The starting design is a 115-residue nanobody directed against the tellurite resistance protein TerB from Alphaproteobacteria. All structures and binding outcomes here are computed predictions, and none comes from an assay.

Target sequence: MHPHHLALIYTMVLMSAADSEMSDAELATLGKIVRTWPVFRDFDREHLTEAAQDCAGLLQAEEGLETTVQRIDQDLPERLHETAYALACEIAAADGSAGLEEMRLLEILRDRLRIPRLSAAAIEHATRVRHLTA

Starting binder: QVQLVESGGGLVQAGGSLRLSCAASGFTISDSLMAWYRQAPGKEREWVAAISNSLLGTKYADSVKGRFTISRDNAKNTVYLQMNSLKPEDTAVYYCYVYSGSDYWGQGTQVTVSA

Computed backbone of the complex, before any changes:
């Protein structure tokens, strides 16, 4: 498994399991993203469930959030930082019950991955308009 | 140095209104996640309302939706919580919160709602 795939899976798990364990429905959502986003084209999807569950376990450990974010930053090449932020925004926008914890995690990711303010705003805007309904 | 100073708390009858203010220094509030939390005696601190420039905008806890409004005045570097239709259950110490590289908290302001 390539390190950047794992880092992106960790990003998605962080946003999905902000204060709870991963459900089967949440794992199915991650599966859909992995199937459709080009950055995952070379990823062996048979390993998705194990990787996601390992990350969820890491988040529950002492200082799990800091450890997870540090792993994402360490393992994700700089050119994919904005892709990771776009993934985080997509998950947050799809969650109709998103609250303060998701807002806080987006701030943390933007800060720790050094996402330029203009880039973050563009990604957020594109995500918002893509999720509009009639 | 990040500082948050809450004001506007007090005693009010049920059905009344209060406006809390959180004056911020050491950072620019328009670039930050700001929130209000509250803590009733013997209970855990709970979030009430949040405002950011990010994707999610403003959010409210279910218990205050429709009654409370969070807002900000960037020129004054101040965040507000307008609390209408107050109930005795809203009695708590209200804390201003910011994320700006780290978590920062104000000293709190007491809100007491009498029956």
């Amino acid at each position: 498994m390539h390190p950047h795939h794992l880092a992106l899976i960790y990003t998605m798990v962080l946003m999905s399991a902000a204060d709870s364990e991963m459900s089967d429905a949440e794992l199915a959502t991650l599966g859909k993203i992995v199937r459709t986003w080009p950055v995952f084209r070379d990823f062996d999807r048979e390993h998705l469930t194990e990787a996601a569950q390992d990350c969820a376990g890491l988040l529950q450990a002492e200082e799990g959030l800091e450890t997870t974010v540090q792993r994402i930053d360490q393992d994700l090449p700089e050119r994919l930082h904005e892709t990771a932020y776009a993934l985080a925004c997509e998950i947050a926008a799809a969650d109709g019950s998103a609250g303060l914890e998701e807002m806080r995690l987006l701030e943390i990711l933007r800060d720790r991955l050094r996402i330029p303010r203009l880039s973050a705003a563009a990604i957020e805007h594109a995500t918002r308009v893509r999720h509009l309904t009639a | 140095q990040v500082q948050l100073v809450e004001s506007g708390g007090g005693l009010v009858q049920a059905g009344g209104s209060l406006r809390l203010s959180c004056a911020a220094s050491g950072f620019t509030i328009s670039d930050s996640l700001m929130a209000w939390y509250r803590q009733a005696p013997g209970k855990e601190r709970e979030w009430v309302a949040a405002i950011s420039n990010s994707l999610l905008g403003t959010k409210y806890a279910d218990s205050v939706k429709g009654r409370f409004t969070i807002s900000r005045d960037n020129a004054k570097n101040t965040v507000y919580l307008q609390m209408n239709s107050l109930k005795p259950e809203d009695t708590a110490v209200y804390y201003c919160y910011v994320y700006s590289g780290s978590d920062y908290w104000g000293q709190g302001t007491q809100v007491t709602v009498s029956a």

The nanobody sits against a mostly helical surface. Its CDR1 residue Leu33 rests on the target's Leu100, Met103, Arg104 and Glu107. In CDR2, Leu55 and Leu56 lie against neighbouring side chains, while in CDR3, Tyr97 and Asp103 engage the target's Arg104.

Numbering is sequential along each chain, with no antibody scheme. Mutated residues are always the binder's, and their partners the target's. Each mutant is built on the running best and compared with it.

## Mutant 1

Problem: Leu55 packs against Cys89, Glu124, Thr127 and Arg128. Should glutamate in its place be considered a gain-of-binding mutation?

Solution: No, predicted binding is about neutral, and the starting design stays. Glu55 gives up Cys89 and Thr127 but forms a salt bridge with Arg128, perhaps an even trade.

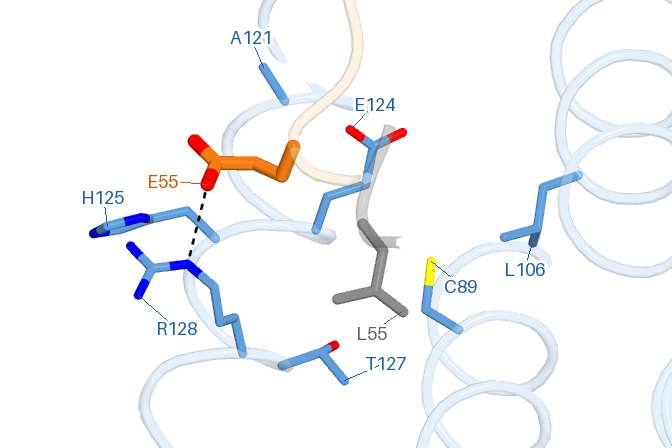
Glutamate in place of Leu55 near Cys89, Glu124 and Arg128, with old side chains gray, new ones orange and the target blue. Throughout, dashed lines are the polar contacts of just the one model drawn; only those that persist from model to model count as bonds in the text.

## Mutant 2

Problem: Ser54 grazes Glu107, Arg110 and Glu124, while Ser100 has no steady partner. Are glutamate in place of Ser54 and aspartate in place of Ser100 expected to increase affinity?

Solution: Yes, an increase is expected, and this becomes the running best. Glu54 hydrogen-bonds to His125 and pairs with Arg128, while Asp100 stays unengaged. Adding that charge pair while keeping Leu55's packing plausibly helps, though neither mutation is tested alone.

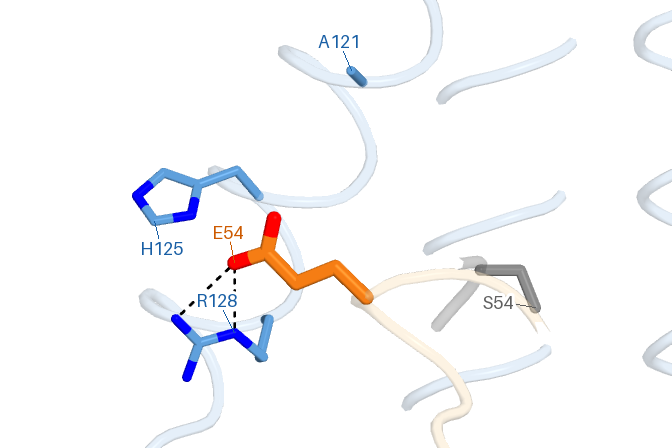
Glutamate in place of Ser54 near His125 and Arg128, with the old binder laid onto the new pose.

## Mutant 3

Problem: Ser32 brushes Glu107 and Arg110, Tyr99 packs against Glu107 and Ile108, and Asp103 pairs with Arg104. How would binding shift with phenylalanine in place of Ser32, arginine in place of Tyr99 and isoleucine in place of Asp103?

Solution: It is predicted to weaken greatly. Phe32 adds little, Ile103 loses the salt bridge, and Arg99 approaches Arg104. Replacing attraction with repulsion there may be the cost.

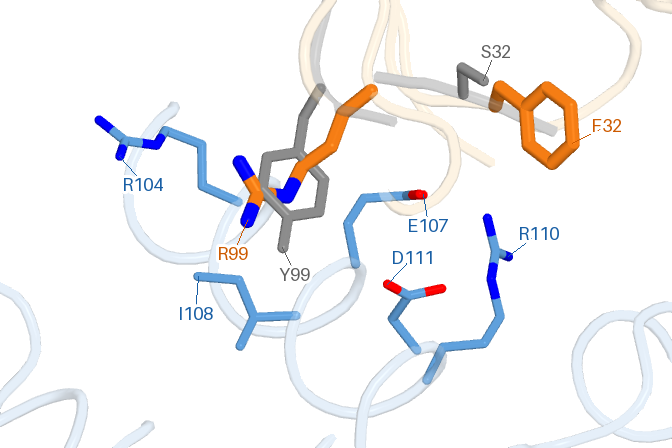
Arginine in place of Tyr99 and phenylalanine in place of Ser32, near Arg104, Glu107 and Arg110.

## Mutant 4

Problem: Leu56 lies against Met103 and Leu106, Gly101 grazes Asp111, and Asp103 pairs with Arg104. Do arginine in place of Leu56, aspartate in place of Gly101 and histidine in place of Asp103 impair binding?

Solution: Yes, predicted binding is severely impaired. The mutant cannot be placed reliably, so its contacts are unknown. Putting charge on a hydrophobic patch is one suspect.

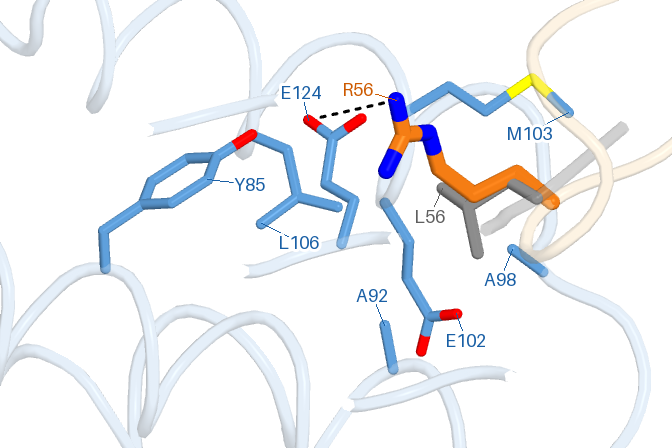
Arginine in place of Leu56, near Met103 and Leu106.

## Mutant 5

Problem: Ser30 brushes Arg117, Asp31 pairs with it, and Leu33 covers Leu100, Met103, Arg104 and Glu107. Should arginine in place of Ser30, serine in place of Asp31 and arginine in place of Leu33 count as a gain of binding?

Solution: No, the mutant loses much predicted binding. Arg30 finds no partner and Ser31 lets go of Arg117. Arg33 pairs with Glu107 but leaves Leu100 and nears Arg104, probably a poor exchange.

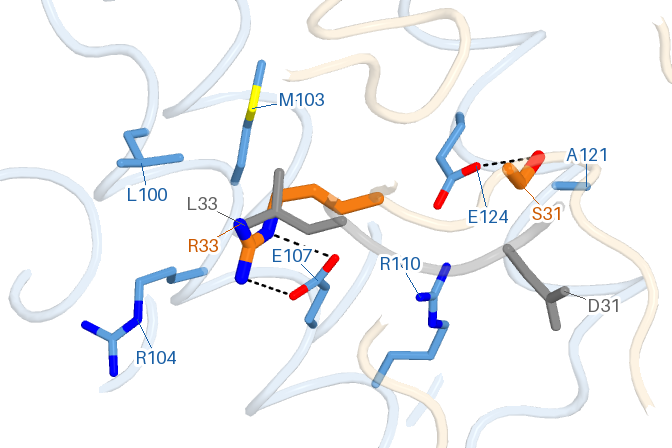
Arginine in place of Leu33 and serine in place of Asp31, near Leu100, Arg104, Glu107 and Arg110.

## Mutant 6

Problem: Leu55 packs around Cys89 and Arg128, Tyr99 rests on Glu107 and Ile108, and Asp103 pairs with Arg104. Are lysine in place of Leu55, proline in place of Tyr99 and phenylalanine in place of Asp103 expected to increase affinity?

Solution: No; a large decrease is expected, and no dependable pose emerges. Three contacting residues change together, so none can be singled out.

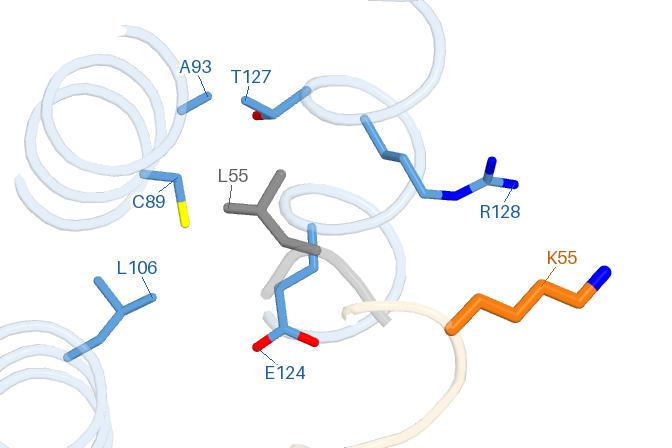
Lysine in place of Leu55 near Cys89 and Arg128, with the mutant laid onto the earlier design's pose.

## Mutant 7

Problem: Leu56 touches Met103 and Leu106. How would binding shift with alanine in its place?

Solution: It is predicted to weaken. Ala56 keeps Met103 but no longer reaches Leu106, suggesting that this patch needs more hydrophobic bulk than a methyl group supplies.

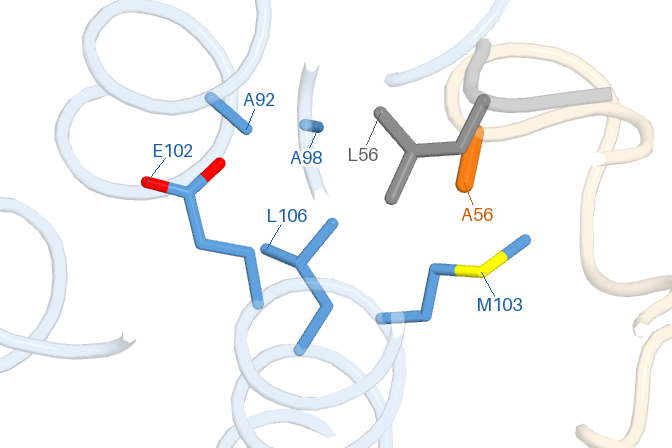
Alanine in place of Leu56, near Met103 and Leu106.

## Mutant 8

Problem: Asp31 pairs with Arg117, Glu54 holds His125 and Arg128, and Leu55 packs around Cys89. Do glutamate in place of Asp31, tyrosine in place of Glu54 and histidine in place of Leu55 impair binding?

Solution: Yes, predicted binding suffers badly. Glu31 keeps its salt bridge, but Tyr54 disengages and His55 trades Cys89, Thr127 and Arg128 for Ala121 and His125. Losing both holds on Arg128 may matter.

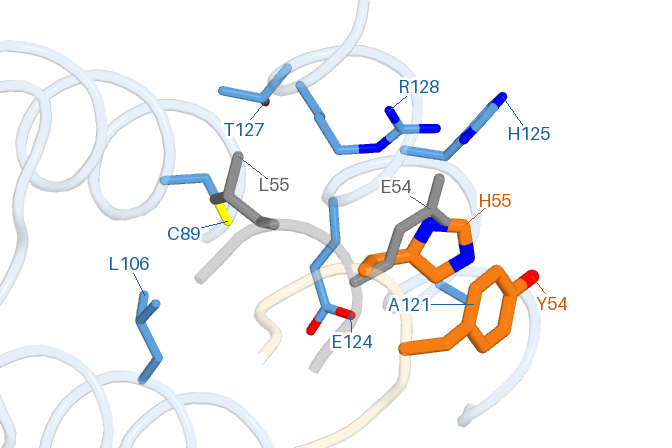
Histidine in place of Leu55 and tyrosine in place of Glu54, near Cys89, His125 and Arg128.

## Mutant 9

Problem: Tyr99 rests on Glu107 and Ile108, and Gly101 skims Asp111. Should arginine in place of Tyr99 with serine in place of Gly101 count as a gain of binding?

Solution: No, predicted binding is roughly neutral, and mutant 2 remains the running best. Arg99 again approaches Arg104, but Ser101 hydrogen-bonds to Asp111, possibly compensating. Arg99 alone therefore seems unlikely to explain mutant 3.

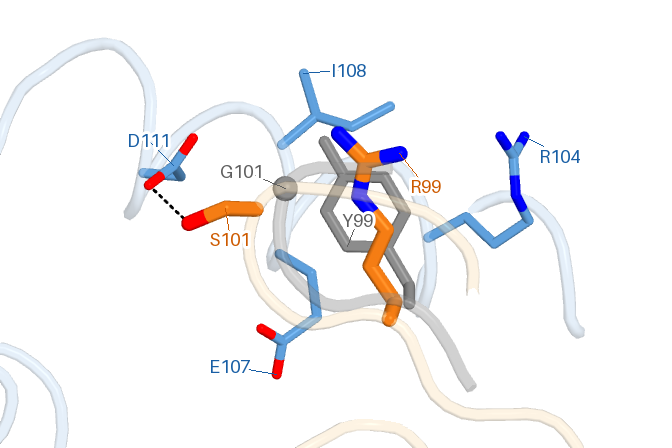
Arginine in place of Tyr99 and serine in place of Gly101, near Arg104, Glu107 and Asp111.

## Mutant 10

Problem: Ser32 makes only glancing contact with Glu107 and Arg110. Is arginine in its place expected to increase affinity?

Solution: Yes, an increase is expected, giving a new running best. Arg32 is long enough to pair with Glu107. That apparently outweighs its closeness to Arg110 and the loss of the binder's Asp31 bridge to Arg117.

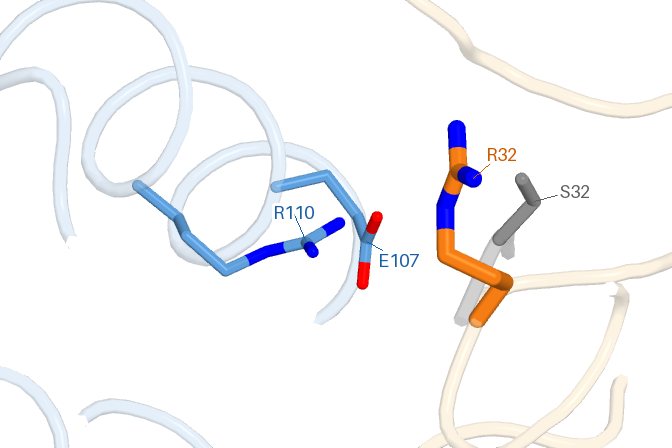
Arginine in place of Ser32, near Glu107 and Arg110.

## Mutant 11

Problem: Leu33 packs against Leu100, Met103, Arg104 and Glu107. How would binding shift with lysine in its place?

Solution: It is predicted to weaken drastically, leaving no trustworthy pose. This lone mutation suggests that positive charge is unwelcome on a largely hydrophobic patch beside Arg104, consistent with mutant 5.

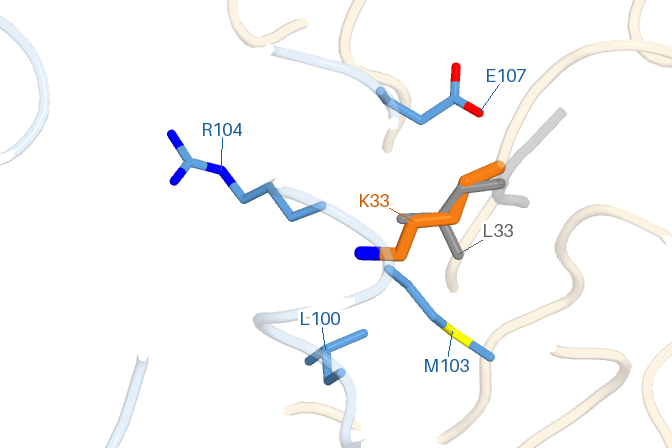
Lysine in place of Leu33, near Leu100, Met103, Arg104 and Glu107.

## Mutant 12

Problem: Leu55 packs around Cys89, Leu56 covers Met103 and Leu106, and Tyr97 hydrogen-bonds to Arg104. Do aspartate in place of Leu55, tyrosine in place of Leu56 and aspartate in place of Tyr97 impair binding?

Solution: Yes, predicted binding is heavily impaired, and the pose moves. Tyr56 packs more broadly, and Asp55 pairs with Arg128. However, Asp55 also nears the negative Glu124 and Asp97 releases Arg104, both possible costs.

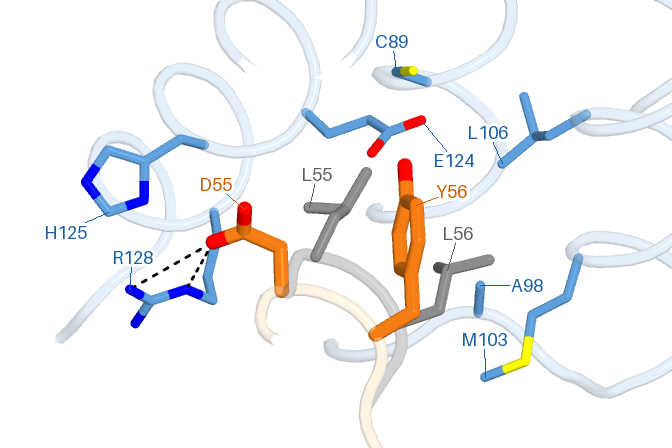
Aspartate in place of Leu55 and tyrosine in place of Leu56, near Met103, Glu124 and Arg128.

## Mutant 13

Problem: Asn53 hydrogen-bonds to Glu124, Lys59 skims Ser97, Ala98 and Met103, and Asp103 pairs with Arg104. Should lysine in place of Asn53, histidine in place of Lys59 and tryptophan in place of Asp103 count as a gain of binding?

Solution: No, the predicted loss is large. The pose is too uncertain to reveal why, though tryptophan cannot supply the salt bridge to Arg104.

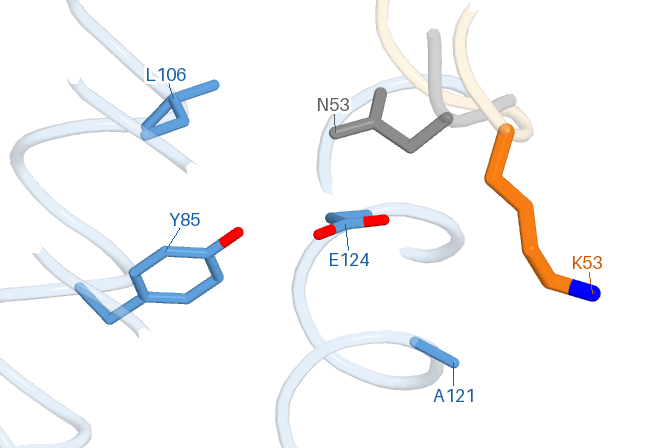
Lysine in place of Asn53, near Leu106 and Glu124.

## Mutant 14

Problem: Leu33 covers the patch around Met103, and Asn53 bonds to Glu124. Are tyrosine in place of Leu33 and arginine in place of Asn53 expected to increase affinity?

Solution: No; a steep decrease is expected. Tyr33 keeps the packing partners but loses a backbone hydrogen bond to Glu107. Arg53 pairs with Glu107 and Glu124 yet nears Arg110 and Arg117, so repulsion may undercut its gains.

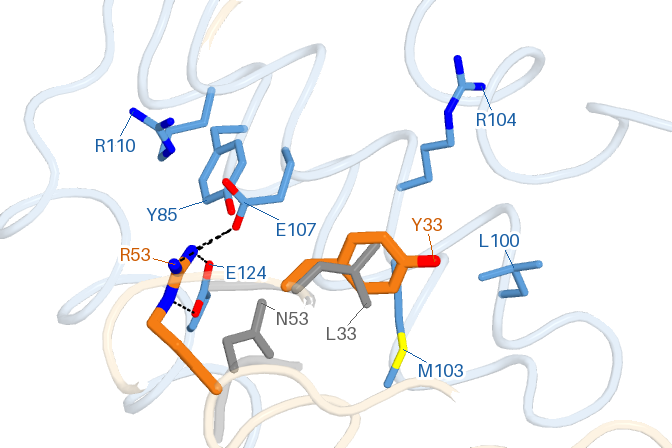
Tyrosine in place of Leu33 and arginine in place of Asn53, near Met103, Glu107, Arg110 and Glu124.

## Mutant 15

Problem: Ser30 grazes Arg117, Asp31 now sits near Glu124, and Met34 has no steady partner. How would binding shift with asparagine in place of both Ser30 and Asp31, and alanine in place of Met34?

Solution: It is predicted to strengthen, and this becomes the running best. Asn31 hydrogen-bonds to Glu124, while Asn30 and Ala34 make no lasting contact. Turning repulsion into a hydrogen bond is a plausible cause, though no mutant isolates it.

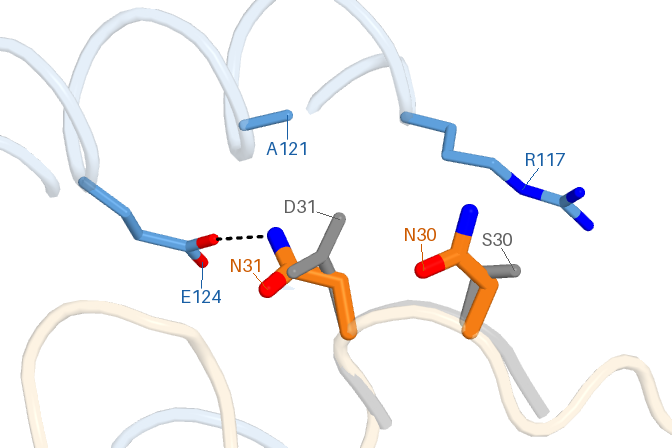
Asparagine in place of Asp31 and Ser30, near Arg117 and Glu124.

## Mutant 16

Problem: Arg32 pairs with Glu107, Asn53 bonds to Glu124, and Asp100 is unengaged. Do serine in place of Arg32, aspartate in place of Asn53 and lysine in place of Asp100 impair binding?

Solution: Yes, predicted binding falls sharply. Ser32 loses the salt bridge and Lys100 finds no partner. Asp53 pairs with Arg110 but brings negative charge to Glu124, which also loses its bond to the binder's Asn31. These losses probably add up.

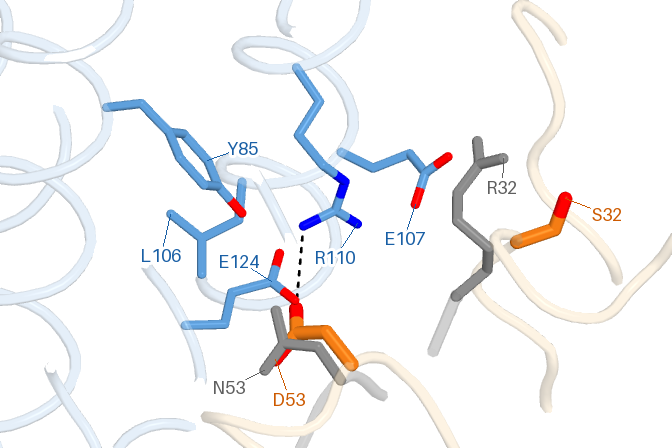
Aspartate in place of Asn53 and serine in place of Arg32, near Glu107, Arg110 and Glu124.

## Mutant 17

Problem: Leu55 packs around Cys89, Leu56 touches Ala92, Met103 and Leu106, and Asp103 pairs with Arg104. Should threonine in place of Leu55, isoleucine in place of Leu56 and glutamate in place of Asp103 count as a gain of binding?

Solution: No, much predicted binding is lost. Ile56 and Glu103 keep the old partners, while Thr55 leaves Thr127 and Arg128, and the binder's Asn53 loses its bond to Glu124. These changes do not fully explain so large a drop.

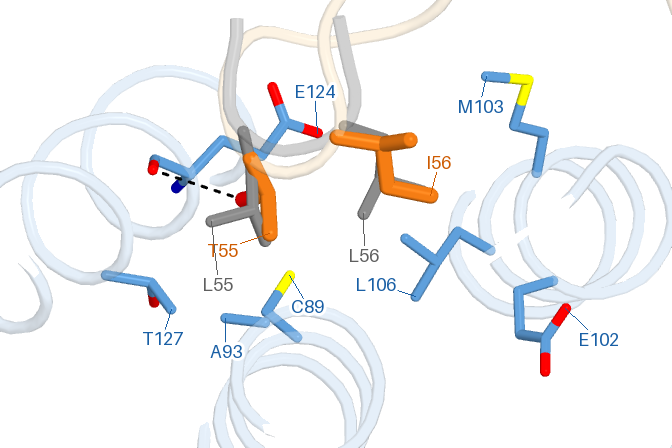
Isoleucine in place of Leu56 and threonine in place of Leu55, near Cys89, Met103 and Leu106.

## The final design

Mutant 15 is the overall best, with a confidently modelled interface and far better predicted binding than the start. It carries Asn30, Asn31, Arg32, Ala34, Glu54 and Asp100, accumulated from mutants 2, 10 and 15.

Final binder: QVQLVESGGGLVQAGGSLRLSCAASGFTINNRLAAWYRQAPGKEREWVAAISNELLGTKYADSVKGRFTISRDNAKNTVYLQMNSLKPEDTAVYYCYVYDGSDYWGQGTQVTVSA

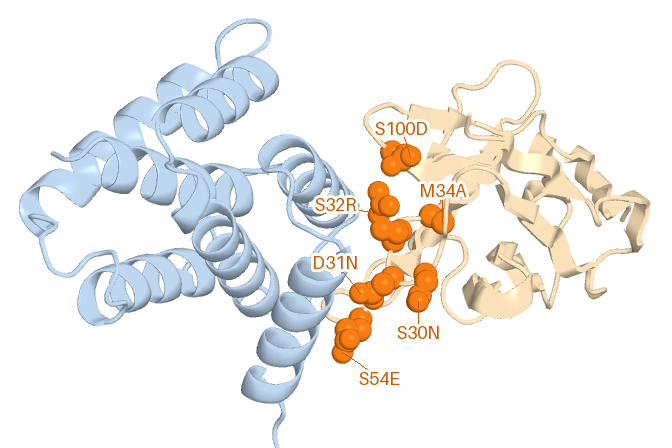
The final complex, with the target pale blue, the binder pale orange and changed side chains as orange spheres.

## What this target wants

The predictions favor hydrophobic packing surrounded by well-matched polar contacts. On the binder, keep leucine at 33 for the target's Leu100 and Met103, and at 56 for its Met103 and Leu106. Leucine also suits position 55, although glutamate is tolerated there in the starting design.

Around this core, they favor the binder's Arg32 facing Glu107, Glu54 facing His125 and Arg128, and neutral Asn31 and Asn53 bonding to Glu124. The binder's Tyr97 and Asp103 appear worth keeping for Arg104, though neither is changed alone.

Avoid positive charge at binder position 33 and a tiny side chain at 56. Opposite charges lie close together on this target, so check a new salt bridge for nearby repulsion and for the packing it displaces.